The target, a phosphonate transporter from an unclassified Tardiphaga: MTTDTTIETMTLGDLQAMRPDDCNQLPFGVIGLDRSGIAKLYNATESRMAGLSPDKVIGSDFFGAVAQCMNNYLVAQRFEDEAELDTIIPYVLTLRMRPTQVRMRLLASPSAPLRYILIAR

The starting design, an 84-residue minibinder: GDYIVIMRFLDGDLPVTMIVLVKDGKVRVYAETDEQPLNVTNTYDLSDVTFDPESLKIIDKDGNVVASLDRSEVSGLEVTFKEL

The predicted pose of the binder on its target:
């Protein structure tokens, strides 16, 4: 993965236009949330890596019911505080008692209906 | 009875504290690091799961492991058990 597709090179336009099958084949996790924090997109890579079925994630309050370890000022609050957000942060996921150091890209724009979390492991 | 298990370890070079609290019919898992605040990560009902402090596994009623700390993937693991 050098020049084609990484969490650094994705754009909001690419994410908005991407077919579900192509999104599911990305080498990184993709989570799309509406403005209320309800998960609308949860690609196959994230489902496999996190060990959560899309049917348990889609339609749920992501930070409140699915990924409580991200429900803090470092992740969830950023989406509430910043209408325009594009940053990559190191983070430790702790789901299922399994600490996993990742890079997370947090993407939001007032012009985009979904906000995105991209996760590279 | 009620109890707490505190796990302190290194994930690579990163110090992690993970806590399993078994109290009031619940199993609650928490985690923190130097850079991430203490957060609950999962809550389970004891009617649905058990926690095994020896193996550090949370096991559902069908025998499936739903969460576990793998000792081989961390270093410096210190486990403290305390009855409440």

The site spans target residues Y91 to Q101, two strands and their connecting loop, along with the neighboring stretch from Q68 to L74. At the start, binder residues M7, M18, V20, V29, I58 and A67 surround target M97, while binder Q36, P37 and N39 meet the region around target V92, Y73 and N72. All structures and outcomes here are computed rather than measured, with effects on binding estimated from modelled interfaces. Each variant makes two substitutions in the best binder so far, called the incumbent.

How does the starting design respond to E35->I and L56->F?

Result: It scores about the same and remains the incumbent. In a binder loop, I35 trades glancing contact with target Y73 and L74 for packing against target P90, Y91 and V92. Binder Q36 loses target L74, perhaps offsetting that gain. Position 56 only grazes target M97 with either side chain.

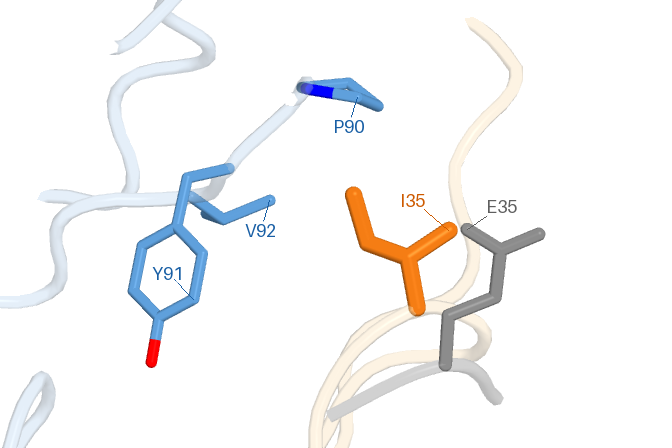
E35->I beside target P90, Y91 and V92, with the old side chain gray, the new one orange and target residues blue. In every panel, a dashed line is a polar contact in that particular model; the description keeps to bonds found in a majority of the models.

What do A31->G and L56->E do?

Result: The variant is predicted to bind worse. Glycine removes the methyl group in binder strand 3 that rests on target T94, and may also loosen the strand. E56 stays at the fringe of target M97, and binder D11 loses its packing on target P99.

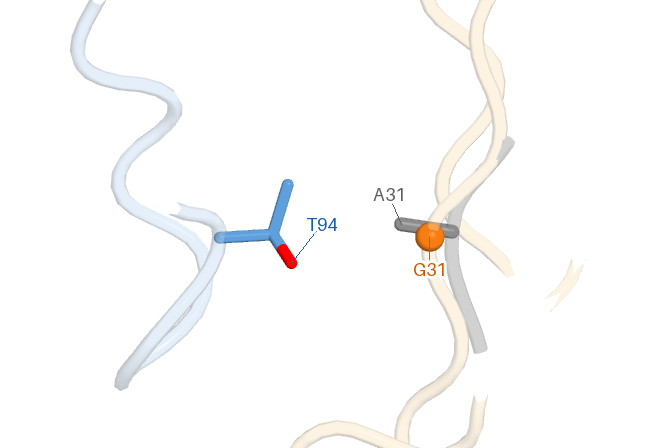
A31->G beside target T94.

What follows from the loop substitutions P37->N and E73->L?

Result: This is a far poorer predicted binder. The proline ring lies against target N72 and Y73, whereas asparagine finds no lasting partner, and L73 gives up a faint contact with target R98. Binder D11 and Q36 also lose contacts. Proline may supply both packing and rigidity, though its effect is not isolated.

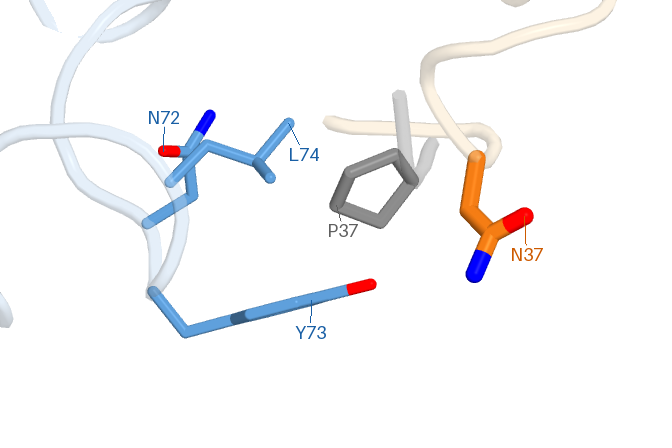
P37->N with target N72, Y73 and L74.

How do D11->L and T41->V fare?

Result: The pair is computed to be favorable, and both enter the incumbent. In strand 1, D11 touches target P99 and hydrogen-bonds to target Q101; leucine gives up those bonds but packs across target V92, P99, T100 and Q101. In strand 4, position 41 moves from target C69 to T94. Binder L69 gains target P99 while binder L14 recedes. Broader nonpolar coverage plausibly helps, but either substitution could be responsible.

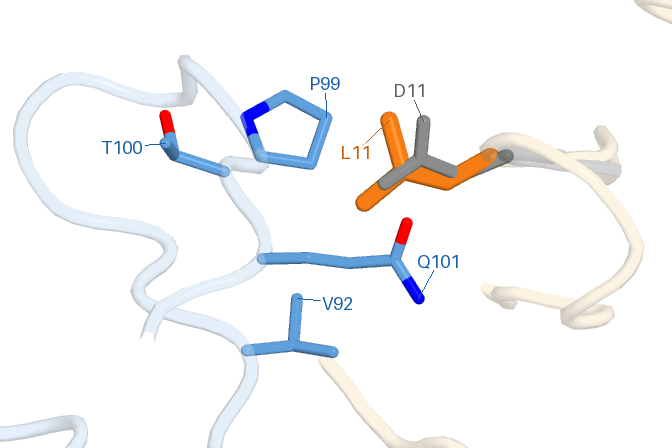
D11->L among target V92, P99, T100 and Q101.

What happens with V40->Y and S68->M?

Result: The variant scores below the incumbent. Y40 in strand 4 packs on target Q68, which valine only brushes, but neighboring binder N39 loses its hydrogen bonds to target N71 and N72. The large ring may displace that polar edge. M68 keeps the backbone bond to target R96.

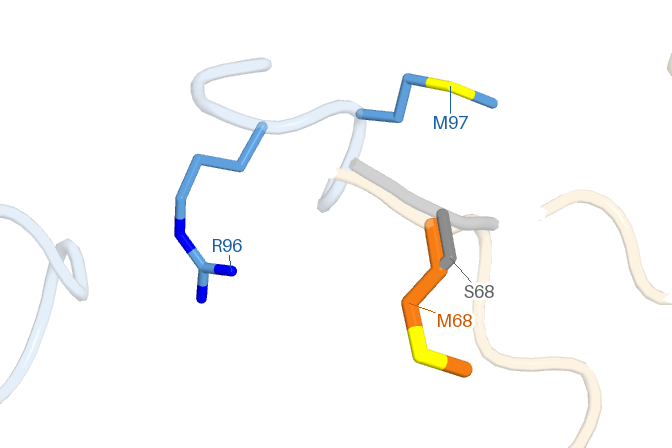
S68->M beside target R96 and M97.

What is the effect of E35->G with L69->F?

Result: Together they are predicted to destabilize the complex. Position 35 still skims target L74, and position 69 in strand 7 still meets target P99. Elsewhere, binder M7 and V20 lose target M97, and binder P37 loses target N72. The contacts do not single out a cause.

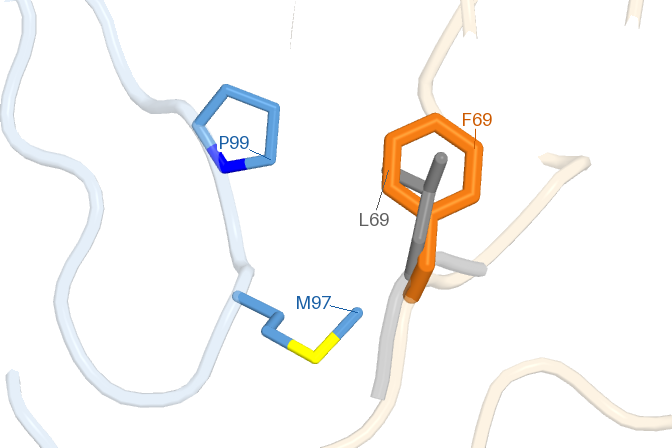
L69->F with target M97 and P99.

How do Q36->M and L56->R compare with the incumbent?

Result: They score far below it. Methionine keeps the loop's packing on target Y91 and V92 but loses target L74 and the hydrogen bond to the V92 backbone, which suggests that glutamine's polar tip matters. R56 hardly reaches target M97, and binder M7 and V20 lose hold of that residue.

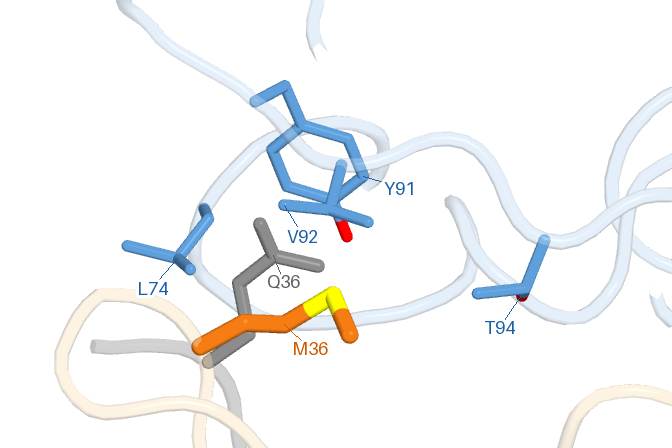
Q36->M with target L74, Y91, V92 and T94.

What about T43->E and V66->L?

Result: Predicted binding is essentially unchanged, and neither is kept. Position 43 in strand 4 has no steady partner before or after, and position 66 in strand 7 remains marginal to target R96. Binder V41 gains target L95 without evident benefit.

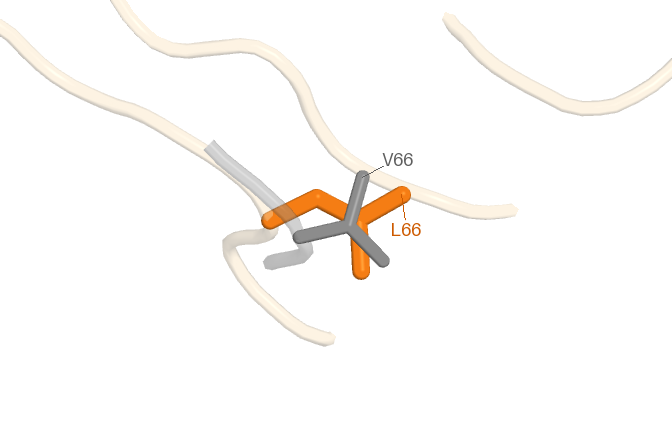
V66->L, with no target residue near enough to draw.

Where do L11->M and A67->W lead?

Result: The variant is predicted to bind far worse. It cannot be placed reliably on the target, so its contacts are unknown. In the incumbent, L11 covers the patch around target P99, and A67 in strand 7 sits against target R96 and M97. Tryptophan may be too large for that space, although M11 could contribute.

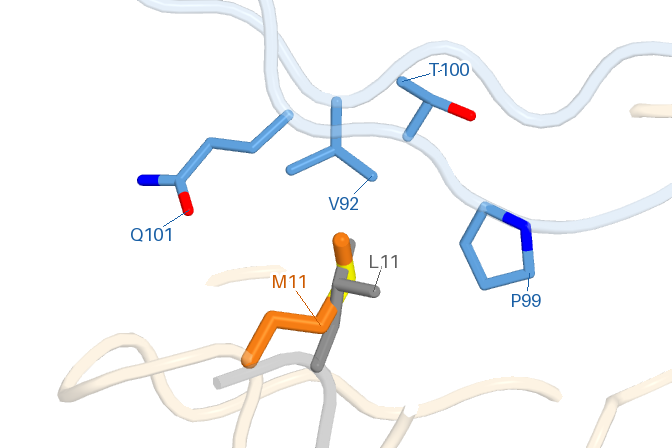
L11->M with target V92, P99, T100 and Q101.

What comes of A67->L and L69->I, both in strand 7?

Result: They are computed to be strongly unfavorable. The binder shifts, and L67 meets target T94 instead of R96 and M97, while I69 stays on target P99. Some contacts form elsewhere, but binder M7 and M18 lose target M97. Both enlargements of A67 thus accompany large losses, suggesting a tight space.

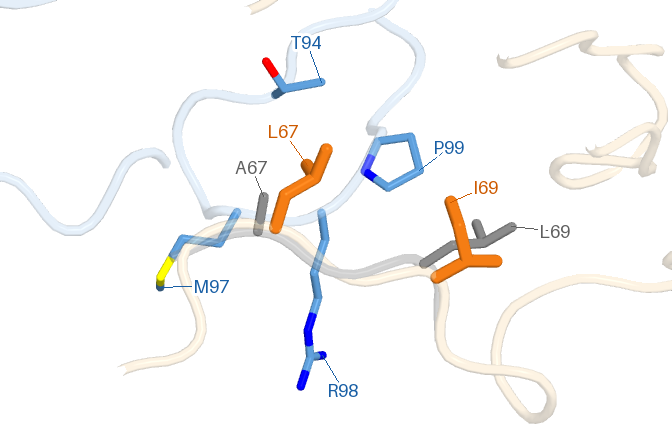
A67->L and L69->I with target T94, M97, R98 and P99, the old binder laid onto the new pose.

How does the complex take V20->L and V29->G?

Result: The pair is predicted to destabilize it greatly. Both valines, in strands 2 and 3, touch target M97. Leucine keeps that contact, but glycine does not, probably removing one wall of the pocket. Farther along, binder A31 and T33 lose target T94 and V92, respectively.

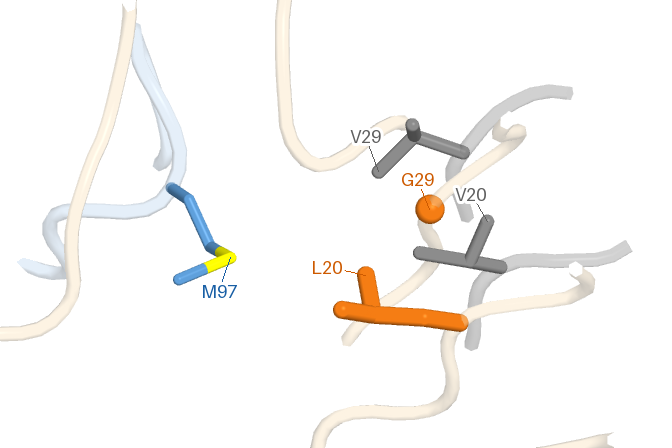
V20->L and V29->G around target M97.

What do the charge changes E35->R and L56->D bring?

Result: The variant scores level with the incumbent, which stays. Positions 35 and 56 still only graze target L74 and M97, respectively, which may explain their tolerance. Binder M7 and V20 lose target M97 here too, so that loss need not be costly.

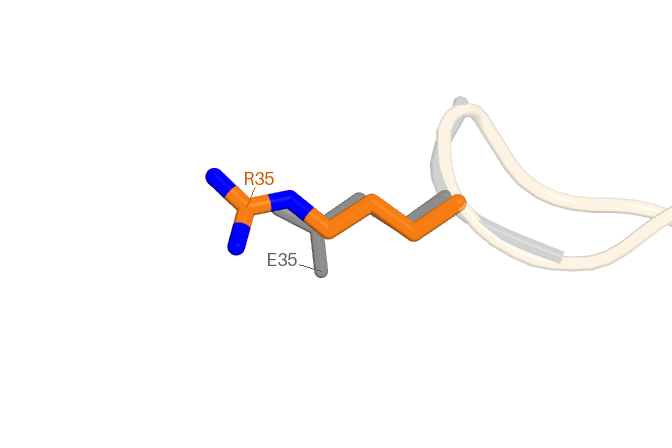
E35->R, with no target residue close enough to show.

What happens with F51->Q and S68->P?

Result: This is a much poorer predicted binder. Proline has no backbone NH to donate, and the bond from strand 7 to the backbone of target R96 disappears. Q51 in strand 5 loses a faint contact with target M97, and removing the aromatic ring might also disturb the fold. A new salt bridge from binder D62 to target K56 does not compensate.

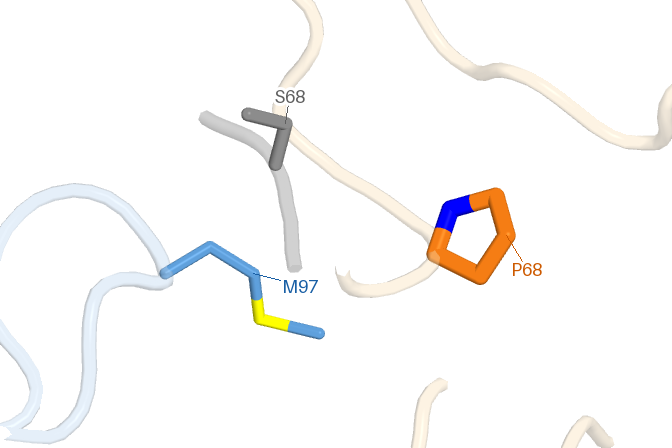
S68->P near target M97, the old binder laid onto the new pose.

How do L14->I and I58->R fare?

Result: The variant scores far below the incumbent. I14 in strand 2 packs more fully on target V92 and Q101. R58 in strand 6 still touches target M97, but binder S68 loses its backbone bond to target R96. A charged group in the nonpolar pocket is a plausible cause.

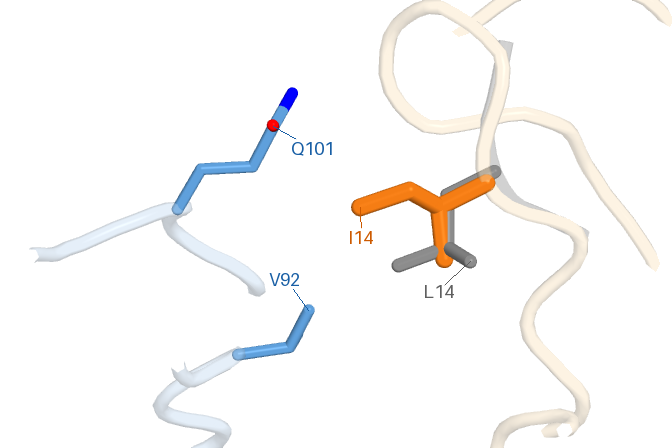
L14->I beside target V92 and Q101.

What follows from A31->Q and V66->L?

Result: The pair is predicted to stabilize the complex, and both are carried forward. Q31 keeps alanine's packing on target T94 and adds a hydrogen bond to it. Binder V41 now meets target C69, and the backbone of binder T43 bonds to target Q68. L66 still barely reaches target R96 and made no difference alongside T43->E, so Q31 is the likelier contributor.

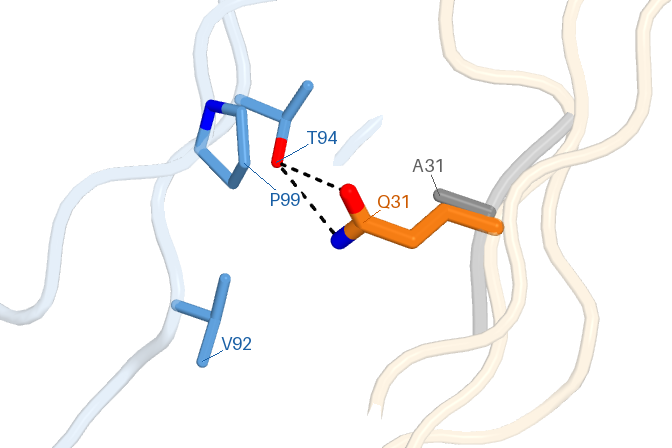
A31->Q with target V92, T94 and P99.

What do T50->R and S68->A do?

Result: They are computed to be neutral, and the incumbent stands. Position 50 in strand 5 has no steady target contact either way. A68 preserves the bond to target R96, as expected for an interaction made by the backbone.

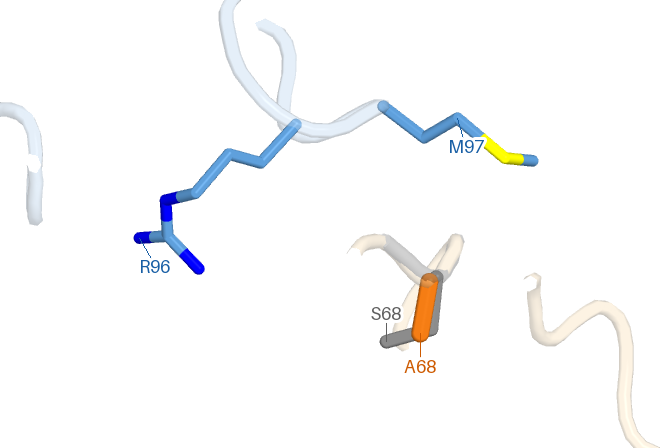
S68->A beside target R96 and M97.

What about L56->I with E73->R?

Result: The variant is predicted to bind about as well and is not adopted. In the incumbent, E73 forms a salt bridge with target R98; arginine instead hydrogen-bonds to target T100, possibly an even exchange. I56 remains peripheral to target M97.

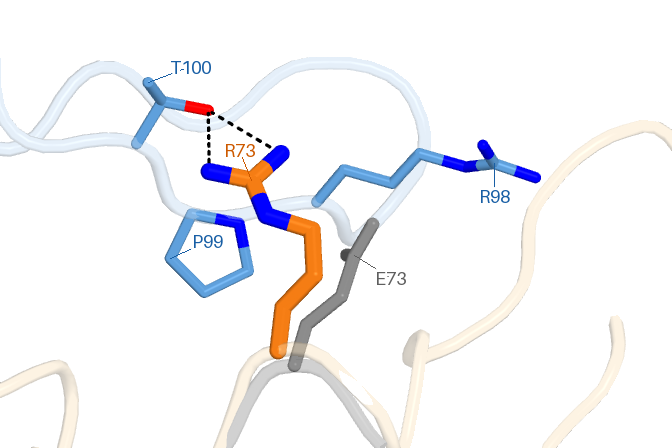
E73->R with target R98, P99 and T100.

How do Q36->E and I58->L turn out?

Result: They are computed to be unfavorable. E36 retains the bond to the backbone of target V92 but loses target L74, and binder N39 loses its hydrogen bonds. L58 no longer holds target M97, suggesting that shape matters there as well as nonpolar character.

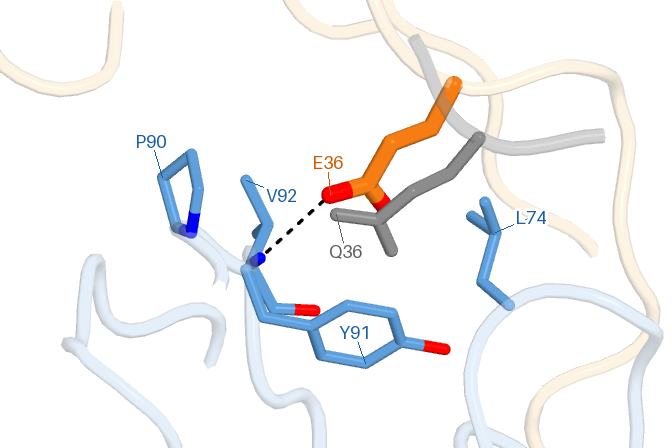
Q36->E with target L74, P90, Y91 and V92.

What is the effect of L14->F and L69->Y?

Result: The variant is predicted to bind worse. F14 gains packing on target Q101, but Y69 leaves target P99 and only brushes target M97. The salt bridge from binder E73 to target R98 also goes. Rings may fit this edge less well than leucines.

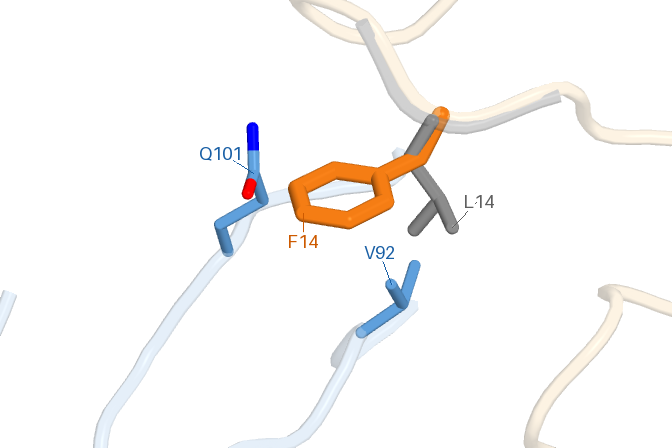
L14->F beside target V92 and Q101.

The best design overall carries D11->L, A31->Q, T41->V and V66->L. It is a better predicted binder than the start, with a confidently modelled interface.

Its sequence: GDYIVIMRFLLGDLPVTMIVLVKDGKVRVYQETDEQPLNVVNTYDLSDVTFDPESLKIIDKDGNVLASLDRSEVSGLEVTFKEL

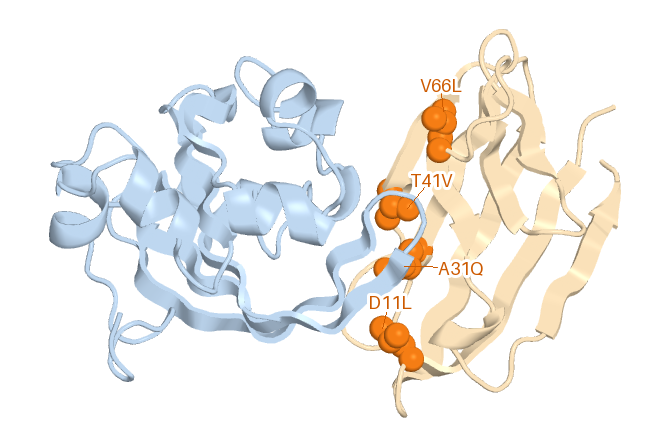
The final complex, with the target pale blue, the binder pale orange and side chains that differ from the start as orange spheres.

The predictions favor a nonpolar pocket around target M97, built from binder M18, V29, I58 and a small A67, beside a backbone hydrogen bond from binder position 68 to target R96. They favor nonpolar cover over target P99 from binder F9, L11 and L69. Polar side chains suit places with a partner: binder Q31 with target T94, binder Q36 with the backbone of target V92, and binder N39 with target Q68 and N72. Binder P37 and V41 add packing on target Y73 and C69, while binder positions 35 and 56 accept varied chemistry.

Because substitutions come in pairs, individual liabilities are inferred. The predictions disfavor glycine at binder positions 29 and 31, bulk at 67, proline at 68, arginine at 58, aromatic rings at 69, and replacing Q36 or P37.